User: What surface does this nanobody cover on its target, a PilZ domain-containing protein from Sphingomonadales?

Target: MNAVFYSRPATPQRQREGERKSVRMIASIRERSATAHDAVISDLSRTGCRVSNIFLRAGNPIWVRFGHLAPIESRVIWARSDIAGIRFEHPLHPAVLDHITNRVAR

Starting nanobody: QVQLVESGGGLVQPGGSLRLSCAASGFTFSGYLMNWYRQVPGQGLEWVTSIDEEGDAGYADSVKGRFTVSRDNPKSTVSLQMNSLKPEDTGVYYCMAISLRNLFTFHWGQGTQVTVSS

In silico complex, binder last:
Amino acid sequence: MNAVFYSRPATPQRQREGERKSVRMIASIRERSATAHDAVISDLSRTGCRVSNIFLRAGNPIWVRFGHLAPIESRVIWARSDIAGIRFEHPLHPAVLDHITNRVAR
Amino acid sequence: QVQLVESGGGLVQPGGSLRLSCAASGFTFSGYLMNWYRQVPGQGLEWVTSIDEEGDAGYADSVKGRFTVSRDNPKSTVSLQMNSLKPEDTGVYYCMAISLRNLFTFHWGQGTQVTVSS
Repeated sequence: MNAVFYSRPATPQRQREGERKSVRMIASIRERSATAHDAVISDLSRTGCRVSNIFLRAGNPIWVRFGHLAPIESRVIWARSDIAGIRFEHPLHPAVLDHITNRVAR
Repeated sequence: QVQLVESGGGLVQPGGSLRLSCAASGFTFSGYLMNWYRQVPGQGLEWVTSIDEEGDAGYADSVKGRFTVSRDNPKSTVSLQMNSLKPEDTGVYYCMAISLRNLFTFHWGQGTQVTVSS
């Protein structure tokens, strides 16, 4: 009965940009012209995350890979010892963030 | 030409089950994160579940334990088994695909209606 009112959604309604989720997961991080290293991800949002167990330099571009997804172009915003704050160059699609944070086989 | 076609919706009583299917064509299915969204009357669009190329699934809290997503890459289909259905599960369910290679290319299906009512 409602087929005539179906429309293709343009964007998800919930605004999740900037919202950080307390997570603890492993991702692979690579700097330019360097070998990738596993690091611990926390405080993940559509726009960035906190990483630990890796030594990074503020200002450097990096590529963050969650599982087998495409590497996410990112930038180190701040770094202190083996902890850093990361911003993604382009915000993640909400579905991608939801997938990453809600996977059953984490 | 990319197509996502949902099917399997219908009217069901509370506590019942339905199985939705989404048939995909026009792209390399195994290279996509497959998603189910729903549009609940009077509310916004809600992410329900996703399944990646390796079969790892994620679920919204509201459906965890009741819904199971699966994919069949050779048949280019993703399915959603919905058990213990509640009136609040009523809505239009959309299949959505996002490229795992770039995370920016995505496609929507046209939707299938699920109505849970006594």

Reply: It covers a short target helix bearing A95, V96, D98 and H99, plus nearby loops around P9, H68, H93 and N102. The structures and binding outcomes here all come from a prediction model, not from measurement. Numbering is sequential along each chain, with no antibody scheme.

User: The first trial is I51L, in CDR2, where the isoleucine grazes target H99. What happens?

Reply: Predicted binding is essentially unchanged. Leucine grazes H99 too, so this marginal contact seems indifferent to the swap.

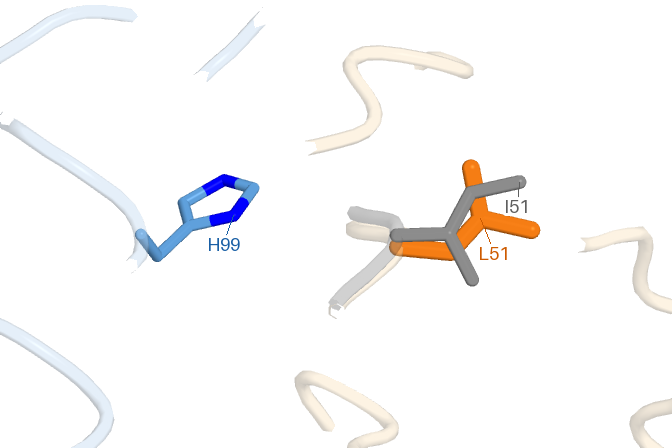
I51L beside target H99, with the old side chain gray, the new one orange and target residues blue. Here and below, any dashes link polar atoms that lie close in one sampled model; the text counts only contacts that most of the models share.

User: What about S50D, I51P and F106L together? S50 hydrogen-bonds to target H99, I51 grazes it, and F106 in CDR3 rests on target H93.

Reply: They are predicted to impair binding severely, and no reliable pose emerges. A charge near target D98 or a proline distorting CDR2 could be responsible, but the edits cannot be separated.

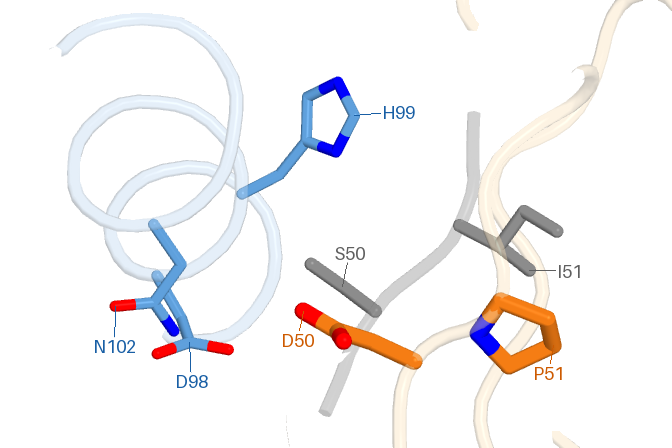
S50D and I51P with target D98, H99 and N102.

User: And Y59A, where the CDR2 tyrosine only brushes target N102?

Reply: This is predicted to improve binding greatly and becomes the best design so far. A59 forms a backbone-to-backbone hydrogen bond with N102, probably because removing the ring lets the chains settle together. Binder Y94 gains target Y6, while binder Y37 loses target P12.

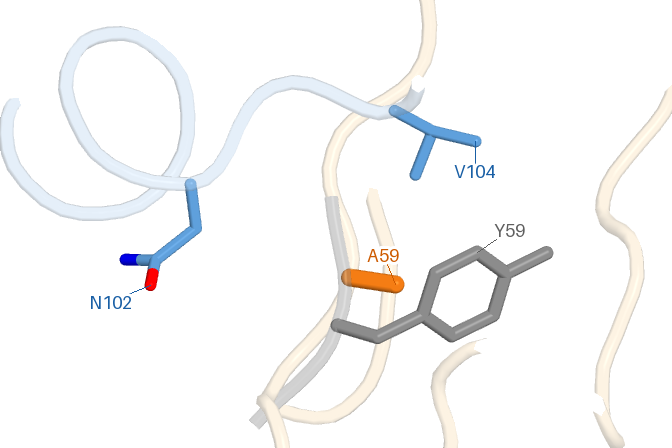
Y59A with target N102 and V104.

User: With A59 in place, how does E54Y fare? The glutamate lies against target H68 and makes a backbone hydrogen bond to target R106.

Reply: It is computed to be neutral and is not kept. Tyrosine still rests on H68, and binder D56 gains a hydrogen bond there, perhaps offsetting losses that include the R106 bond.

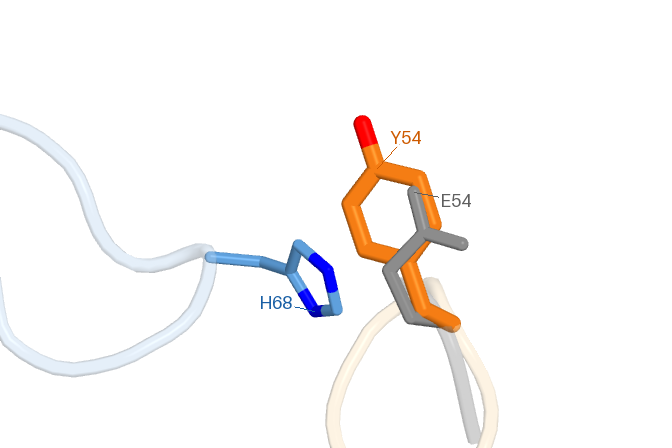
E54Y beside target H68.

User: Consider G55Y, G58W and R101L. G55 skims target R106, G58 skims target H99 and N102 through V104, and R101 skims target A70.

Reply: Expect these to hurt badly. The pose shifts: W58 lies on target D98, H99 and N102, Y55 finds no steady partner, and L101 still skims A70. Despite new salt bridges to target R103, binder L33 loses target V96, and binder Y37 and W47 lose target A95. The tryptophan may pry the helix away, though it is not tested alone.

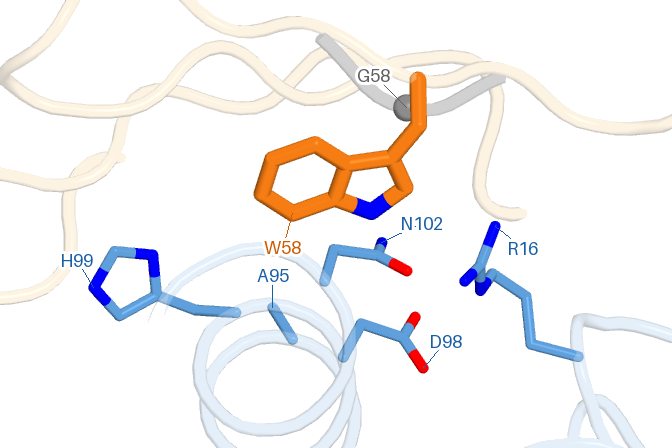
G58W with target A95, D98, H99 and N102, the old binder laid onto the new pose.

User: How about N35H, D52H and L100E? D52 sits against target H99, while N35 lightly touches target A95, and L100 target L69 and A70.

Reply: The set is computed to be highly unfavorable, with no dependable pose. Losing an acid beside the target's histidines, or putting one near nonpolar L69, might explain it.

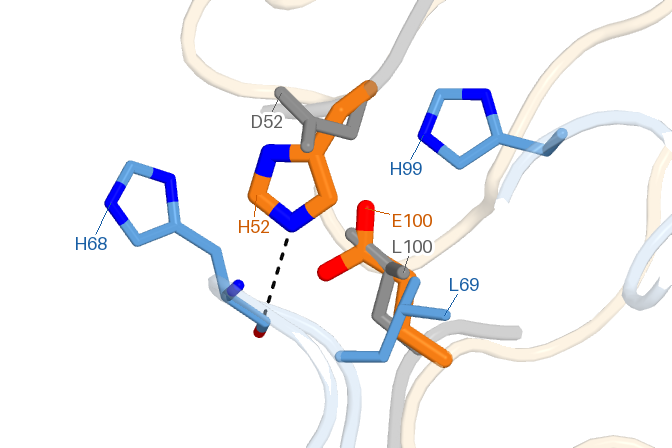
D52H and L100E with target H68, L69 and H99.

User: What does G58T do alone, at the glycine skimming target H99 and N102 through V104?

Reply: It is predicted to impair binding drastically, leaving no credible pose. Threonine branches right next to the backbone and probably cannot fit where the chains run so close.

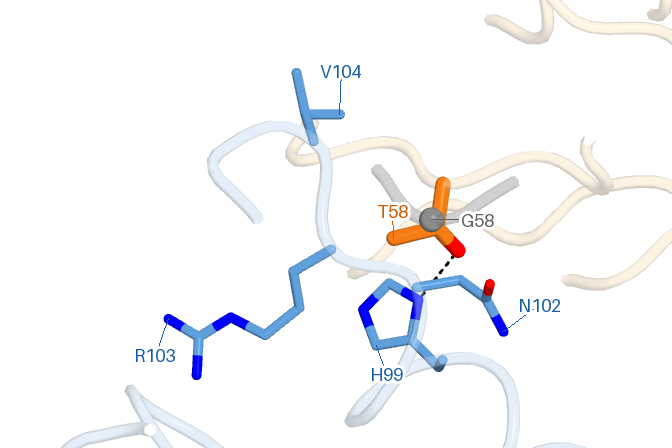
G58T with target H99, N102, R103 and V104.

User: Take E53D, G58A and F106Y. E53 has no steady contact, G58 skims that same stretch, and F106 rests on target H93.

Reply: Together they are computed to be favorable, giving a new best design so far. D53 hydrogen-bonds to target H68, A58 nestles against target H99 and N102, and Y106 keeps H93, although binder Y94 loses target Y6. The shorter acid may be better placed and the methyl may fill a small gap, but no single edit can take the credit.

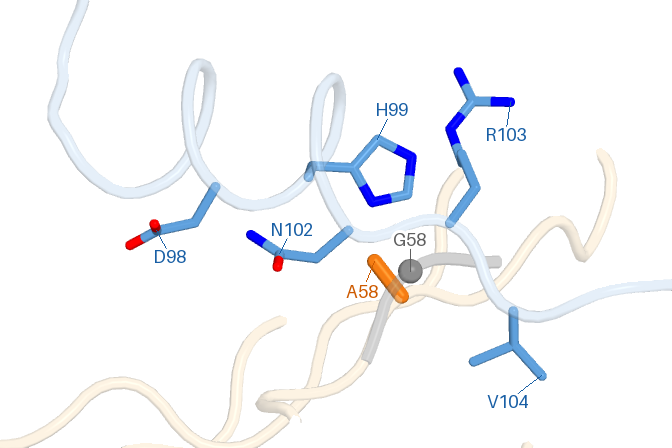
G58A with target D98, H99, N102, R103 and V104.

User: Those three carry forward, then. What does E54Y do on this background, with the glutamate still against target H68?

Reply: Predicted binding again stays level, so E54 remains. Tyrosine keeps H68 and adds a backbone hydrogen bond to target R106, but binder D56 loses its salt bridge with target R103. H68 appears to accept either neighbor.

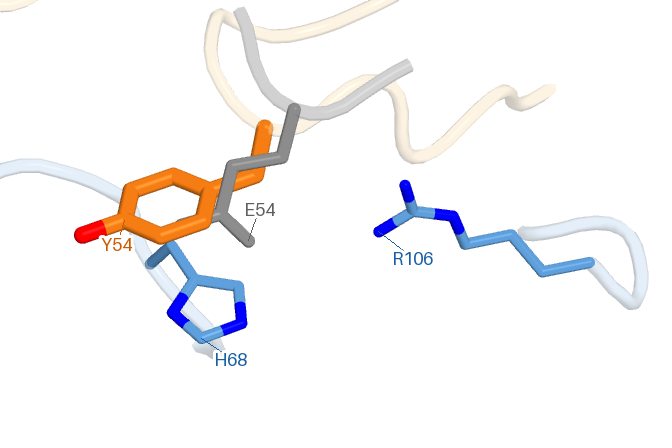
E54Y with target H68 and R106.

User: And A57T, A59Y and F104N? A57 and A59 make backbone hydrogen bonds with target V104 and N102, and binder F104 leans on target H90.

Reply: These are expected to hurt. T57 keeps its bond, but Y59 only brushes N102, and the new asparagine hardly reaches H90. The returning tyrosine is a likely contributor, given the predicted gain from removing it.

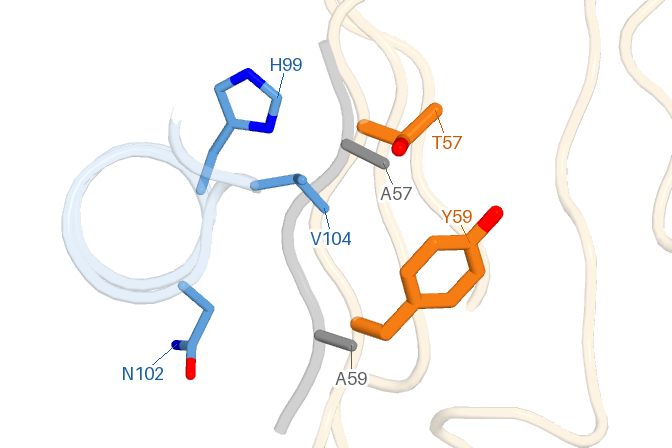
A57T and A59Y with target H99, N102 and V104.

User: What of S50L, I51V and D56S? S50 hydrogen-bonds to target H99, I51 grazes it, and D56 forms the salt bridge with target R103.

Reply: A steep loss of binding is predicted, and no trustworthy pose is found. Leucine is bulkier than serine and lacks its hydroxyl, while S56 cannot form a salt bridge. Either change could matter.

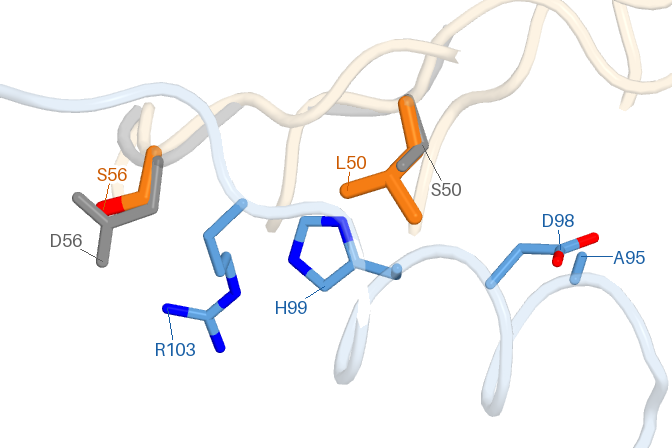
D56S and S50L with target A95, D98, H99 and R103, the variant laid onto the earlier pose.

User: Suppose D53E, A58G and A59Y are combined. D53 hydrogen-bonds to target H68, A58 sits against target H99 and N102, and A59 bonds to the N102 backbone.

Reply: This is computed to be strongly unfavorable. All three contacts fade to light touches, and the salt bridge to target R103 goes too. Only Y106 now differs from the start, which suggests that it cannot supply the predicted gains without the CDR2 edits.

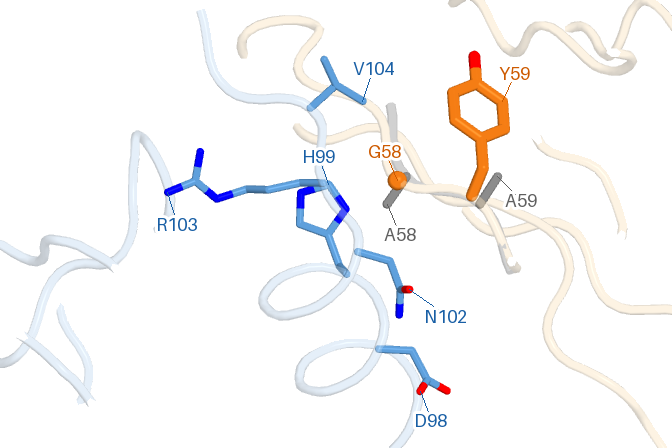
A58G and A59Y with target D98, H99, N102, R103 and V104.

User: How do A57T, A58T and I98V fare? A57 bonds to the backbone of target V104, A58 meets target H99 and N102, and I98 in CDR3 covers target H93 and V96.

Reply: They are expected to hurt greatly, and the model finds no convincing pose. Threonine at 58 is the main suspect, since it has that effect alone.

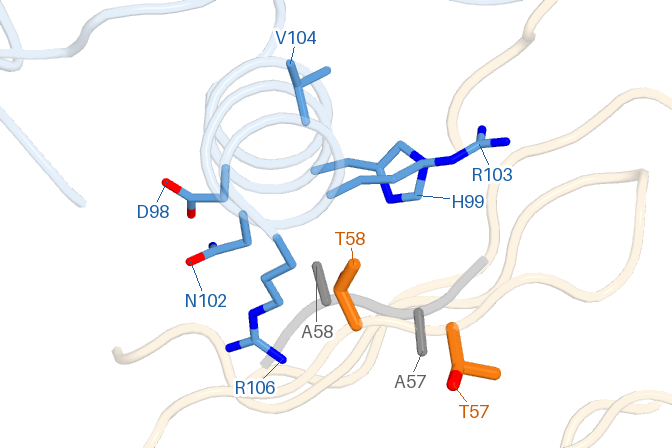
A58T and A57T with target D98, H99 and N102 through V104.

User: What about N35L, D56T and L103F? N35 grazes target A95, D56 pairs with target R103, and binder L103 lies on target A70 and V96.

Reply: The trio is predicted to impair binding sharply. Yet L35 sits against A95, F103 keeps both partners, and binder M96 gains target H93. T56 touches R103 without a salt bridge, a possible cost, but the contacts do not explain so large a drop.

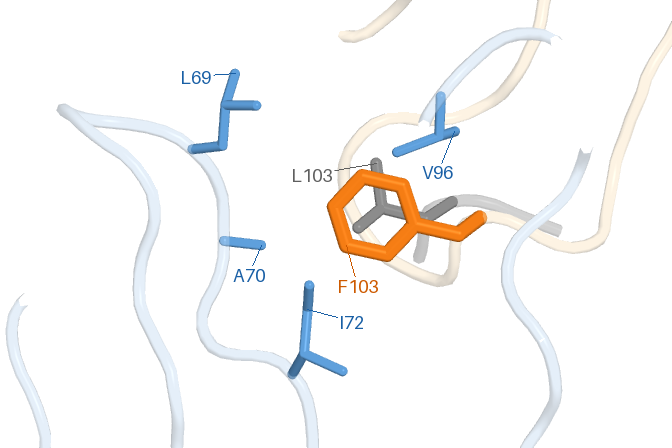
L103F with target L69, A70, I72 and V96.

User: And I98V alone, at the isoleucine covering target H93 and V96?

Reply: It is expected neither to help nor to hurt, so I98 stays. Valine keeps H93 but loses V96. Among other shifts, binder M96 and L103 pick up H93, so neighbors may compensate for the shorter side chain.

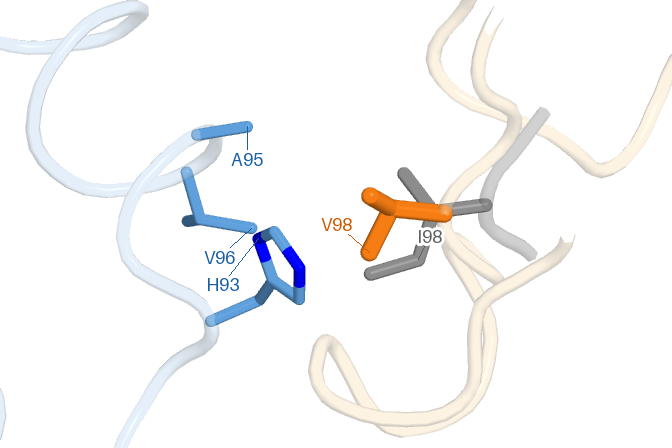
I98V with target H93, A95 and V96.

User: What does F104T do, replacing the CDR3 ring that leans on target H90?

Reply: Computed binding scarcely moves, and the edit is not adopted. Threonine has no steady target contact, suggesting that the ring contributes little.

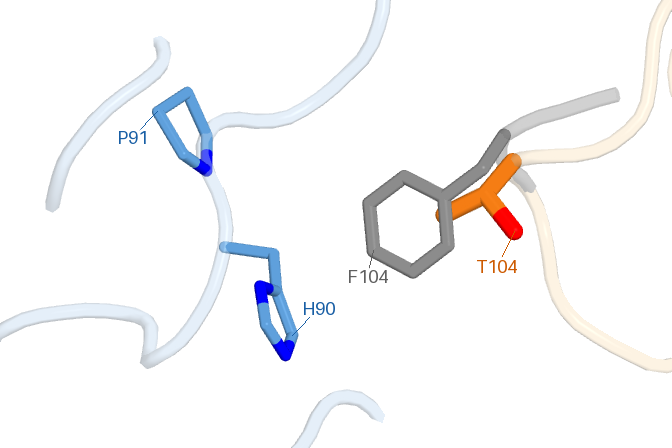
F104T with target H90 and P91.

User: How about S50H, at the serine hydrogen-bonded to target H99?

Reply: It is computed to be very unfavorable, with no reliable pose. Histidine can also hydrogen-bond, but its ring is probably too large here. Aspartate and leucine, in the mixed trials, are likewise larger than serine.

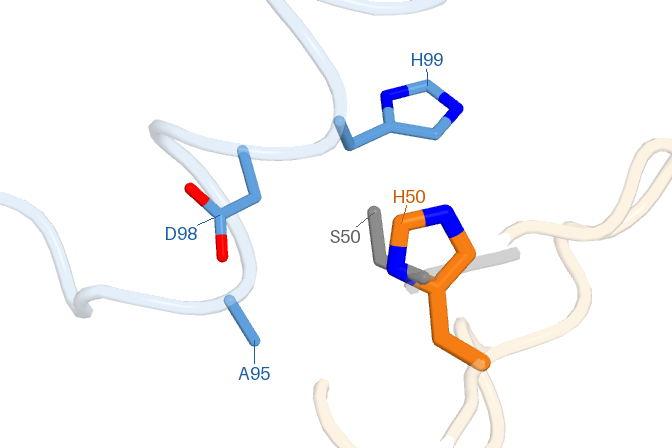
S50H with target A95, D98 and H99.

User: Consider L33V, M96P and F104Y. L33 in CDR1 rests on target V96 and H99, M96 grazes target H93 and A95, and F104 leans on target H90.

Reply: These are predicted to impair binding heavily, and no plausible pose remains. Valine may fall short of the helix, or proline may distort the base of CDR3. Position 104 is less suspect, having tolerated threonine.

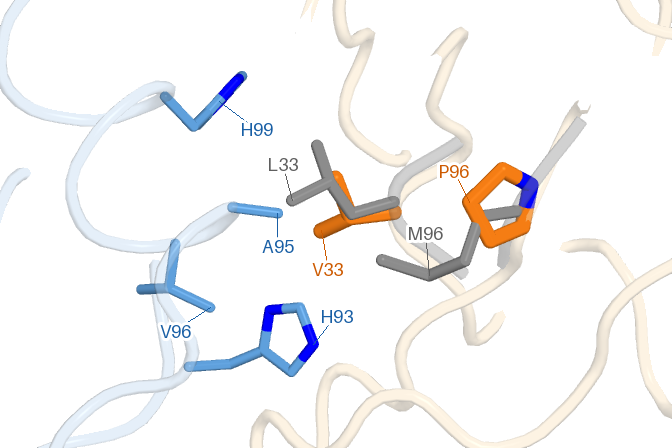
L33V and M96P with target H93, A95, V96 and H99.

User: What happens with L33A alone, at that leucine on target V96 and H99?

Reply: It is expected to hurt severely, again without a dependable pose. Alanine probably leaves a gap against the helix, which would fit the valine result too.

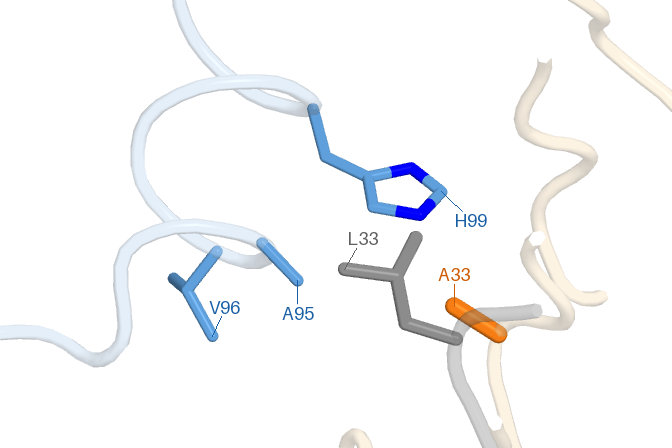
L33A with target A95, V96 and H99.

User: Which design comes out best overall?

Reply: The one carrying E53D, G58A, Y59A and F106Y. It is predicted to bind far better than the start, with moderate confidence in the modelled interface.

Final nanobody: QVQLVESGGGLVQPGGSLRLSCAASGFTFSGYLMNWYRQVPGQGLEWVTSIDDEGDAAAADSVKGRFTVSRDNPKSTVSLQMNSLKPEDTGVYYCMAISLRNLFTYHWGQGTQVTVSS

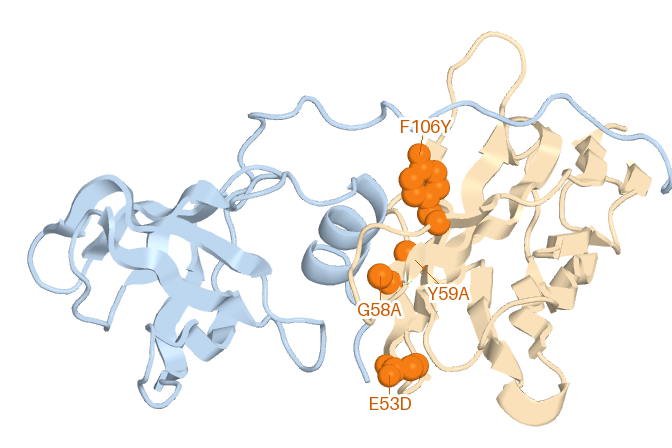
The final complex, with the target pale blue, the binder pale orange and side chains that differ from the start as orange spheres.

User: So what does this target want from a binder?

Reply: The predictions favor a close fit around target V96 and H99, with a leucine-sized nonpolar side chain at binder 33 and a small serine at 50. They favor alanine at 59, and a very small residue such as alanine at 58, where CDR2 runs along the backbone of target N102 through V104.

The best design also places binder D52 and D53 by target H68 and binder D56 by target R103, though these acids are never tested singly. Binder I98 and Y106 cover target H93, and framework residues such as Y37, L45 and W47 meet the helix and the target's P9 loop. Binder positions 51, 54, 98 and 104 each tolerate the single swap tried.

The predictions argue against shrinking binder L33, enlarging S50, putting a branched or bulky residue at 58, or restoring tyrosine at 59.